Client: The target is the proteic killer suppression protein from Actinomycetes.

Target sequence: MCRRPALECNEIGDTLLEVLYENRKLETLCTDEQEMQRKRGDIAGRLRLRVNALRTAVTVGELATLDPLGNWHQLTGDHAGEWAGKLSGNYRILIRPEGGSDPWDAVTVTVIDIYDYH

Starting binder: QNLPPINAVIDMKKMSEDDVDDVIKSFKIIGGKDVDVKYDKKKKLLYVRFTGESLEGRRDIEKFLKIVVLFSNQ

Predicted structure:
Amino acid sequence: MCRRPALECNEIGDTLLEVLYENRKLETLCTDEQEMQRKRGDIAGRLRLRVNALRTAVTVGELATLDPLGNWHQLTGDHAGEWAGKLSGNYRILIRPEGGSDPWDAVTVTVIDIYDYH
Amino acid sequence: QNLPPINAVIDMKKMSEDDVDDVIKSFKIIGGKDVDVKYDKKKKLLYVRFTGESLEGRRDIEKFLKIVVLFSNQ
């Protein structure tokens, strides 16, 4: 049941993922369509899909179901605890599920970076 | 099936051809055989019909429709 007026809810009353951004520049890039297209036109369509999935999902685990082309997956090694969504062959959007329990059930995420695997 | 079919028409005029392809592929993966997706390239309208009886499948399609509508309204 949605009890937080500052958080988004779907029509069933589920509280949607709380999406935070590591910094304002990243937030603007991910939330302002004109800035996204101007600065990252190369990945804008896919970035929009990934971000819209973040805004619609209830938990981190739901991303894999709702955004199948995102290839959302948990990272290991130096990026343990982070998740990646595909933007191109080389670019990923990185998120960090918040909280100390099962990341599949996390209800808050921080968008950390648009990461180049080159 | 006790639930009415989902029928939606989505304005895709702000999306590139590659974006439209991604959306169509996503619908087909999420909905499988229960979803029918048709794209009018001239009008840039995407027609989506979901006839599945699974509550989980219906919920997934409804949520993805919202993802695409957010996308199309930007």
């Amino acid at each position: 049941m949605c009890r937080r007026p500052a958080l988004e809810c779907n029509e069933i009353g589920d509280t949607l993922l709380e999406v935070l951004y590591e910094n304002r520049k990243l937030e603007t890039l991910c939330t302002d369509e004109q800035e996204m297209q101007r600065k990252r036109g190369d990945i804008a369509g896919r970035l929009r899909l990934r971000v819209n999935a973040l805004r619609t999902a209830v938990t981190v685990g739901e991303l894999a179901t709702l955004d199948p082309l995102g290839n959302w997956h948990q990272l290991t090694g130096d990026h343990a605890g982070e998740w990646a969504g595909k933007l191109s062959g080389n670019y990923r959007i990185l998120i960090r599920p918040e909280g100390g329990s099962d990341p599949w059930d996390a209800v808050t995420v921080t968008v950390i970076d648009i990461y180049d695997y080159h | 099936q006790n639930l009415p079919p989902i029928n939606a028409v989505i304005d895709m005029k702000k999306m590139s051809e590659d974006d439209v392809d991604d959306v169509i592929k996503s619908f087909k993966i999420i909905g499988g055989k229960d979803v029918d997706v048709k794209y009018d390239k001239k009008k840039k309208l995407l027609y989506v019909r979901f006839t599945g009886e699974s509550l989980e499948g219906r919920r997934d399609i409804e949520k993805f429709l919202k993802i695409v509508v957010l996308f199309s309204n930007q």

Consultant: Every structure and effect on binding here is a computed estimate, plausible perhaps, but never measured.

Client: With the starting binder as the reference, what does the replacement I67Q do?

Consultant: It is predicted to weaken binding greatly. Ile67, on the binder's second helix, nestles against the target's Asn52, Ala53, Thr56 and Leu66, with a backbone hydrogen bond to Asn52. The mutant has no reliable placement on the target, probably because a polar amide is a poor substitute for a sheltered hydrocarbon side chain.

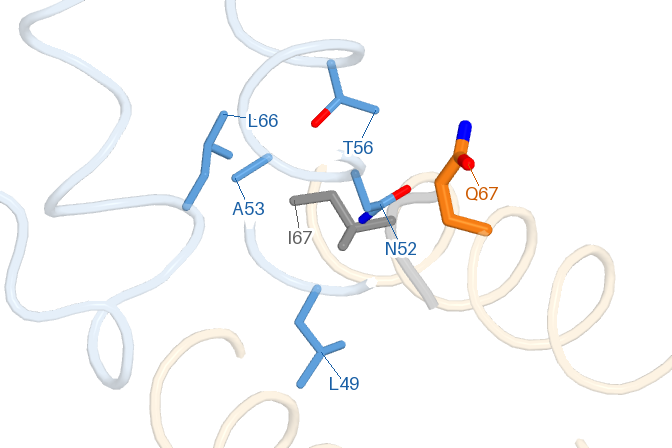
I67Q, with the old side chain gray, the new one orange, and target residues Leu49, Asn52, Ala53, Thr56 and Leu66 blue. Each close-up shows one of several predicted models, with close polar atoms joined by dashes; the text goes by what most predictions agree on, which may be fewer bonds.

Client: What about I30W together with K66N?

Consultant: Computed binding goes down sharply. In the reference, Ile30 on the first helix touches target Pro68, and Lys66 on the second forms a salt bridge with target Glu11. The mutant's position is uncertain. Tryptophan's bulk or the lost charge could be responsible, but their effects cannot be separated.

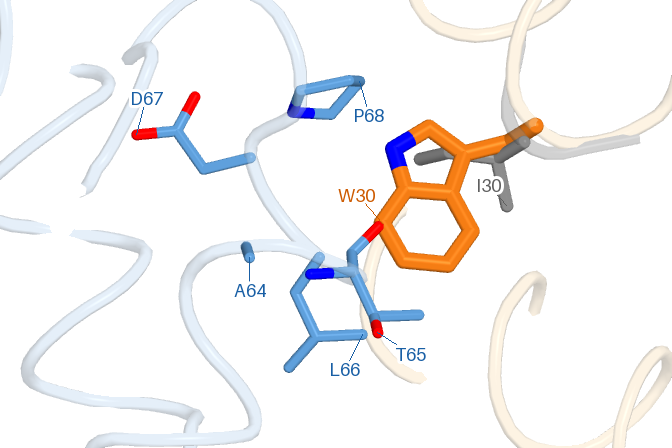
I30W laid onto the reference pose, beside target residues Ala64 through Pro68.

Client: And L65I with K66R?

Consultant: This pair is predicted to boost binding, and the mutant becomes the reference. Neither leucine nor isoleucine at binder position 65 makes steady target contact. Arg66 keeps the positive charge but exchanges the salt bridge to target Glu11 for a faint touch on Thr56. These contacts don't explain the gain, and neither replacement can be credited alone.

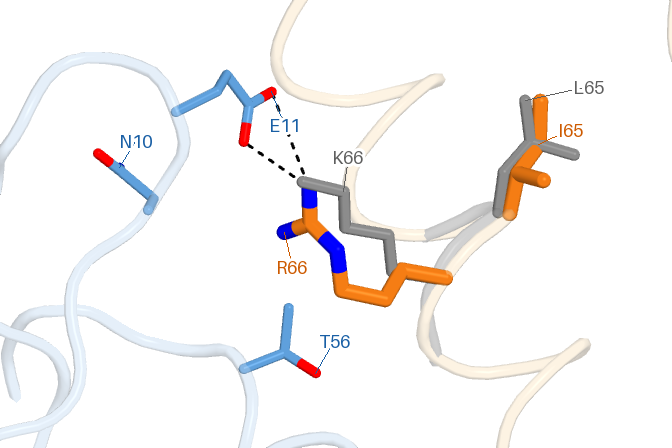
K66R and L65I, with target Asn10, Glu11 and Thr56.

Client: How does D19Q with I29M fare?

Consultant: The modelled interaction gets much weaker, so both are dropped. On the binder's first helix, Gln19 leans more fully on target Gly45 than aspartate does, and Met29 reaches target Leu69 as well as Pro68. Binder Gln74 also gains a hydrogen bond to target Arg48. The added contacts leave the loss unexplained, although holding longer, flexible side chains in place may carry a cost.

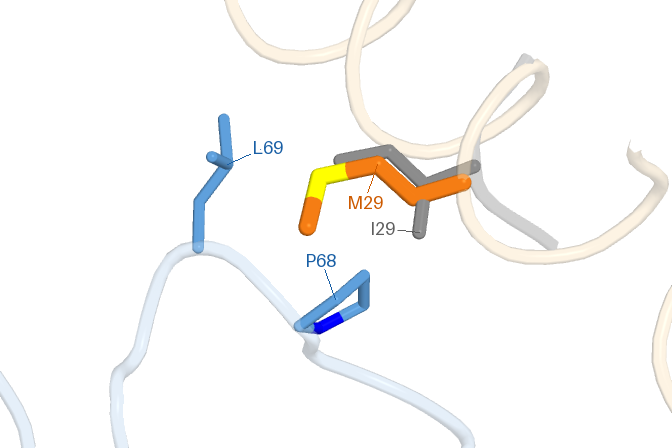
I29M beside target Pro68 and Leu69.

Client: What happens with S26L?

Consultant: It is predicted to diminish binding severely. Ser26, on the binder's first helix, sits against target Pro68, and with leucine there the binder has no dependable docking position. The surfaces may approach too closely to admit a larger side chain.

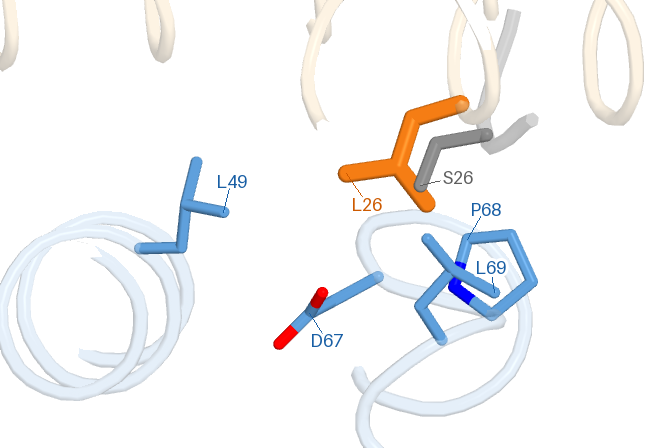
S26L among target Leu49, Asp67, Pro68 and Leu69.

Client: And I67K?

Consultant: Computed binding falls steeply. Isoleucine's fit against target Asn52, Ala53, Thr56 and Leu66 gives way to an uncertain arrangement. Lysine would presumably have to shed water from its charged tip, and none of those residues offers a negative charge in return.

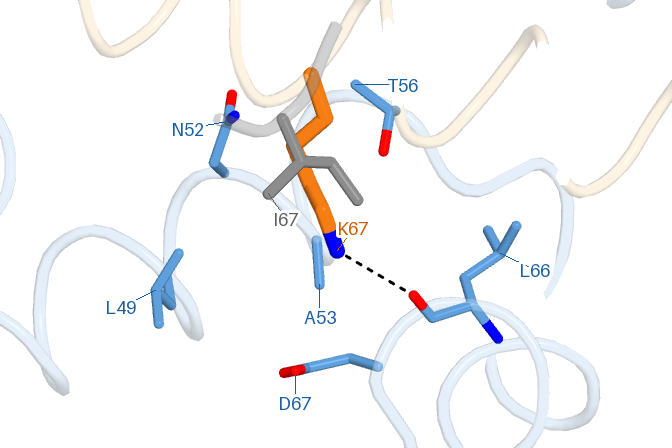
I67K with target Leu49, Asn52, Ala53, Thr56, Leu66 and Asp67.

Client: What does I67V do?

Consultant: It is predicted to weaken binding, though less drastically, and Ile67 stays. Valine keeps the same target neighbours and the backbone hydrogen bond to Asn52. Elsewhere, binder Leu70 gains contact with target Arg55, while binder Lys63 loses target Thr56. Being one carbon smaller, valine probably fills the site less completely.

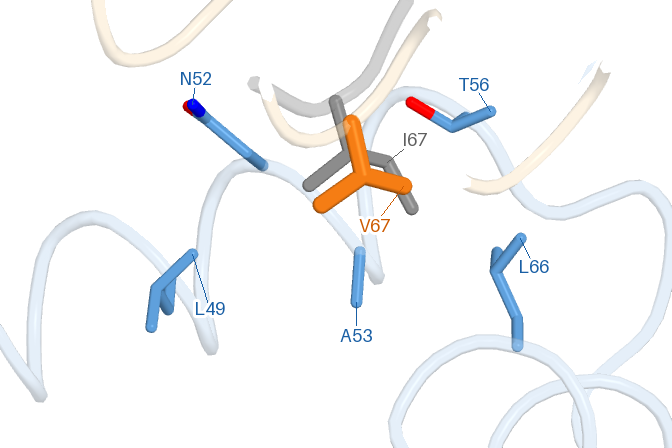
I67V with target Leu49, Asn52, Ala53, Thr56 and Leu66.

Client: How about D60Q?

Consultant: Computed binding is about the same, so the reference stands. Asp60, on the binder's second helix, lies near the similarly negative target Glu62. Glutamine removes that pairing and grazes target Thr65 and Leu66, while binder Lys14 gains a salt bridge with target Glu33. The apparent repulsion seems to cost little.

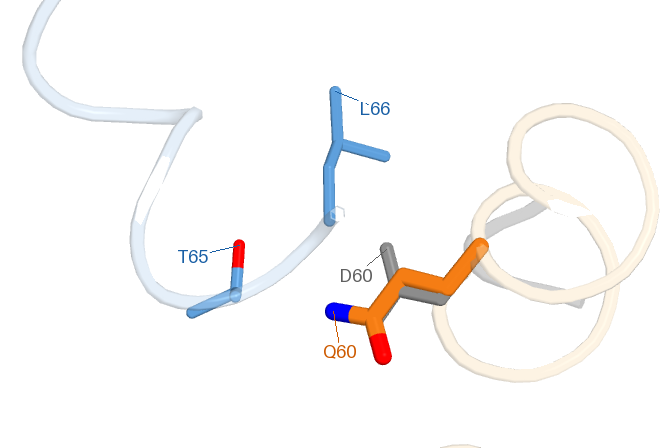
D60Q near target Thr65 and Leu66.

Client: And S26F?

Consultant: The modelled interaction gets far weaker. Serine rests against target Pro68, whereas the phenylalanine mutant cannot be placed with confidence. Since leucine behaves likewise, limited room is the simplest inference, though losing serine's hydroxyl could also matter.

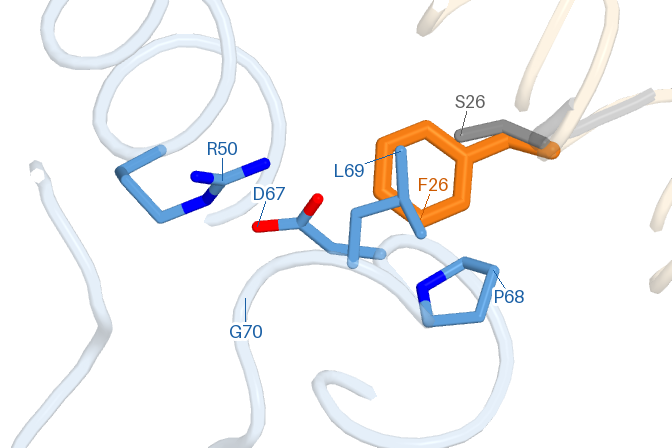
S26F laid onto the reference pose, with target Arg50, Asp67, Pro68, Leu69 and Gly70.

Client: What comes of combining K63H and F71W?

Consultant: Together they are predicted to diminish binding greatly. On the reference's second helix, Lys63 lies along target Thr56 and Leu66 and forms a salt bridge with Glu62, while Phe71 covers target Gly45, Arg48 and Leu49. No trustworthy complex emerges for the mutant. Histidine is shorter than lysine and mostly neutral, and tryptophan is bulkier than phenylalanine, so either might spoil the fit.

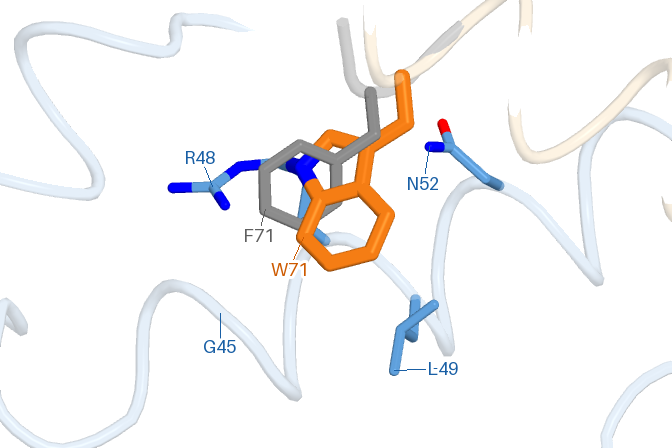
F71W beside target Gly45, Arg48, Leu49 and Asn52.

Client: What about R59Y?

Consultant: It is predicted to strengthen binding, and this mutant becomes the reference. Arg59, on the binder's second helix, forms a salt bridge with target Asp14. Tyrosine instead lies against target Arg4, Ala6, Leu7 and Glu62, and hydrogen bonds to Glu62. Binder Glu56 now touches target Arg4, and binder Asp60 forms a salt bridge with Arg4 and meets target Leu66, although binder Lys63 loses its bridge to Glu62. A broad ring with a hydroxyl tip plausibly suits this partly nonpolar, partly charged patch.

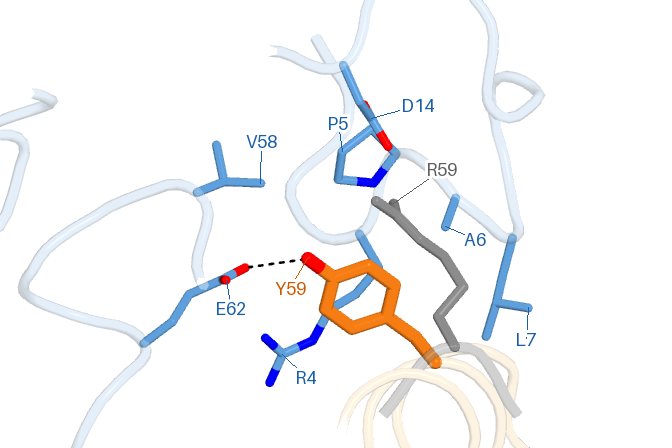
R59Y with target Arg4, Ala6, Leu7, Asp14 and Glu62.

Client: And D19T?

Consultant: Computed binding goes up, so Thr19 joins the reference. Both aspartate and threonine at this first-helix position only skim target Gly45, so the contacts offer no explanation. The replacement removes a negative charge at the edge of the interface, but whether that is the cause is unclear.

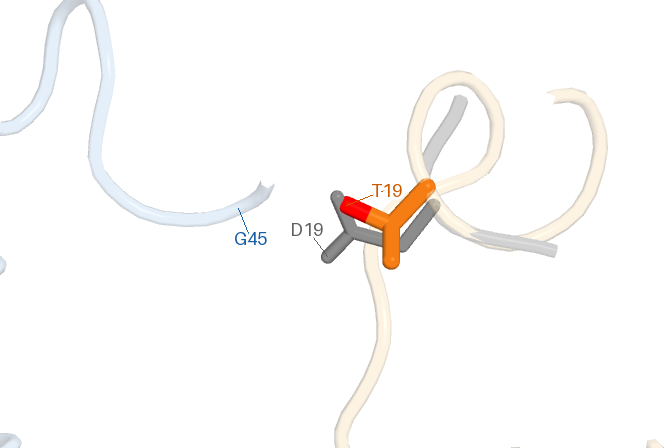
D19T near target Gly45.

Client: What does Q74H do?

Consultant: The modelled interaction is essentially unchanged, and Gln74 stays. This loop residue at the binder's end just brushes target Glu33, and histidine makes no lasting contact. The position appears to contribute little.

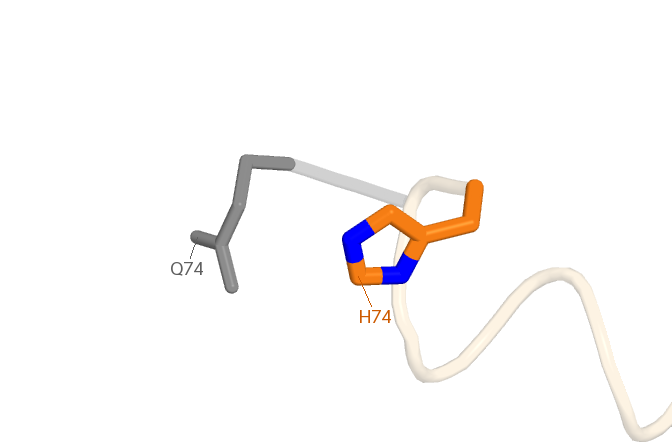
Q74H, with the old binder laid onto the new pose and no target residue close enough to draw.

Client: How does K63G fare?

Consultant: It is predicted to weaken binding. Binder Lys63 now hydrogen bonds to the backbone of target Thr56 and runs alongside Thr56 and Leu66. Glycine hardly reaches either, and binder Asp60 also loses its contact with Leu66. Lysine probably helps through both its hydrocarbon stem and its amino tip, and glycine may loosen the helix too.

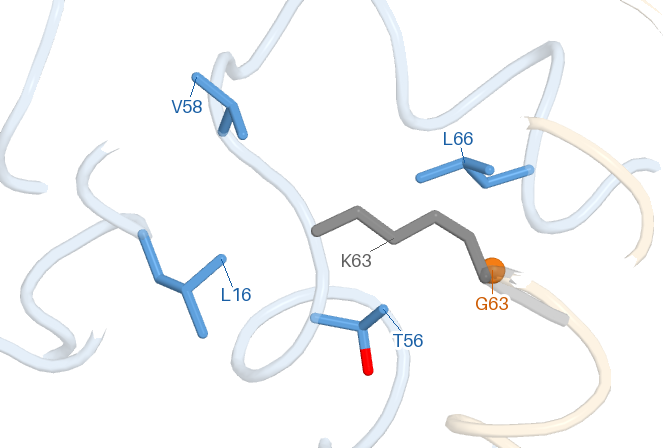
K63G with target Leu16, Thr56, Val58 and Leu66.

Client: And L70D?

Consultant: Computed binding goes down. Leu70, on the binder's second helix, rests against target Asn52, whereas aspartate makes only glancing contact with target Arg48, Asn52 and Thr56. It forms no salt bridge with that arginine, so nonpolar packing seems to be lost without compensation.

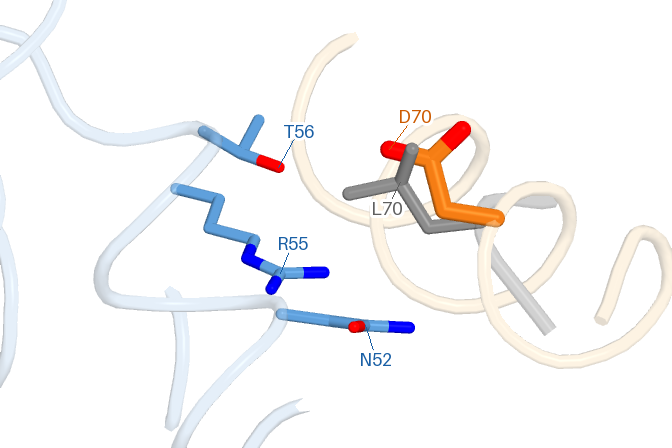
L70D beside target Asn52, Arg55 and Thr56.

Client: What happens with I67F?

Consultant: The modelled interaction gets much weaker. Isoleucine sits among target Asn52, Ala53, Thr56 and Leu66, but phenylalanine leaves the binder without a convincing placement. Taken with glutamine, lysine and valine, this suggests that the site selects for size and shape as well as nonpolar character.

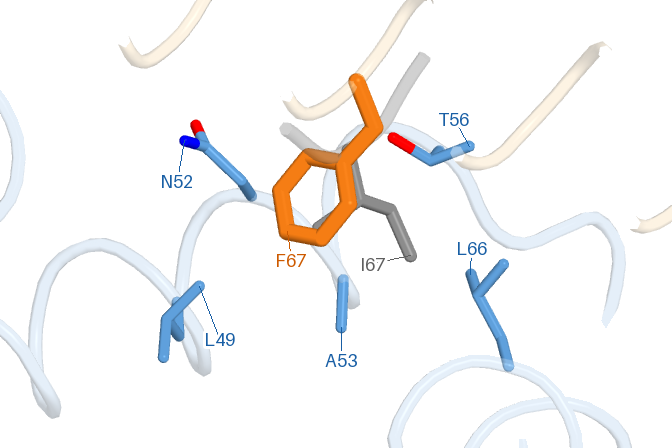
I67F with target Leu49, Asn52, Ala53, Thr56 and Leu66.

Client: What about E56R?

Consultant: Computed binding holds roughly level, and the reference keeps Glu56. This second-helix residue lightly touches target Arg3, while arginine lightly touches target Thr65, and binder Tyr59 gains contact with target Asn10. Tolerance of a charge reversal suggests a peripheral position.

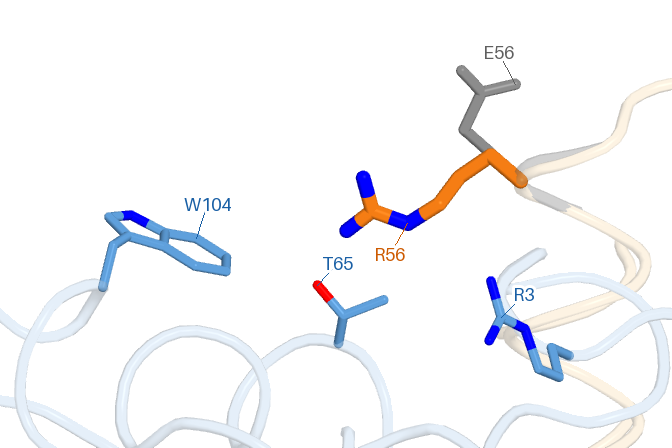
E56R with target Arg3, Thr65 and Trp104.

Client: And K25A?

Consultant: It is predicted to leave binding about as it is, so Lys25 stays. From the binder's first helix, lysine lies against target Leu69, which alanine scarcely reaches. That contact appears dispensable.

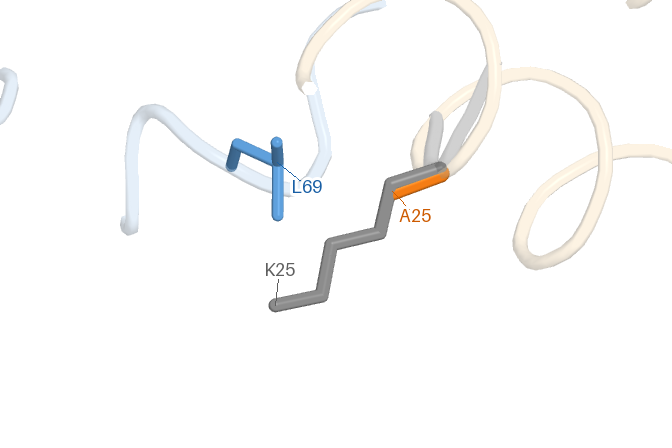
K25A beside target Leu69.

Client: Which design comes out best overall?

Consultant: The one carrying L65I, K66R, R59Y and D19T. It is predicted to bind far more strongly than the starting binder, and its interface is modelled with confidence.

Final sequence: QNLPPINAVIDMKKMSEDTVDDVIKSFKIIGGKDVDVKYDKKKKLLYVRFTGESLEGRYDIEKFIRIVVLFSNQ

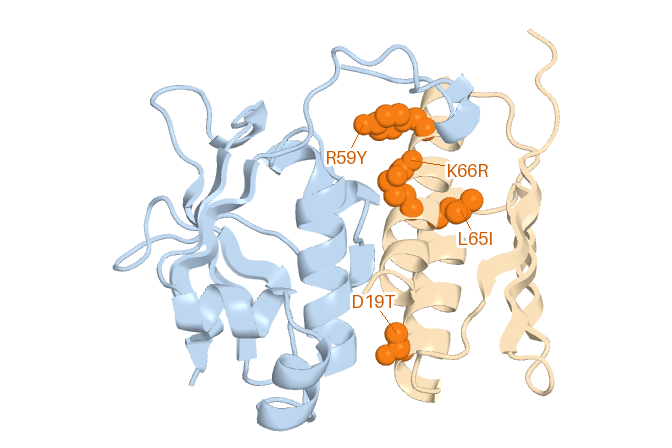
The whole final complex, with the target pale blue, the binder pale orange, and side chains that differ from the start as orange spheres.

Client: So what does this target want from a binder?

Consultant: The predictions favor a second helix that sets isoleucine at position 67 against target Asn52, Ala53, Thr56 and Leu66. Around it, they favor nonpolar Leu70 against target Asn52, a long Lys63 reaching target Thr56, and Tyr59 hydrogen bonding to target Glu62, the tyrosine's only partner that persists in the final model. Binder Phe71 covers target Arg48 and Leu49, though it is never changed alone.

On the first helix, the favored design surrounds target Pro68 with small Ser26 and nonpolar Ile29 and Ile30, while the untested Asp22 forms a salt bridge with target Arg46. Binder Thr19 and the pair Ile65 and Arg66 are favored for unclear reasons, and positions 25, 56, 60 and 74 each tolerate the replacement tried.

The predictions argue against bulk at binder position 26, glycine at 63, aspartate at 70, and polar, charged, aromatic or smaller side chains at 67. They appear to reward a close fit at these positions more than extra contacts around the edges.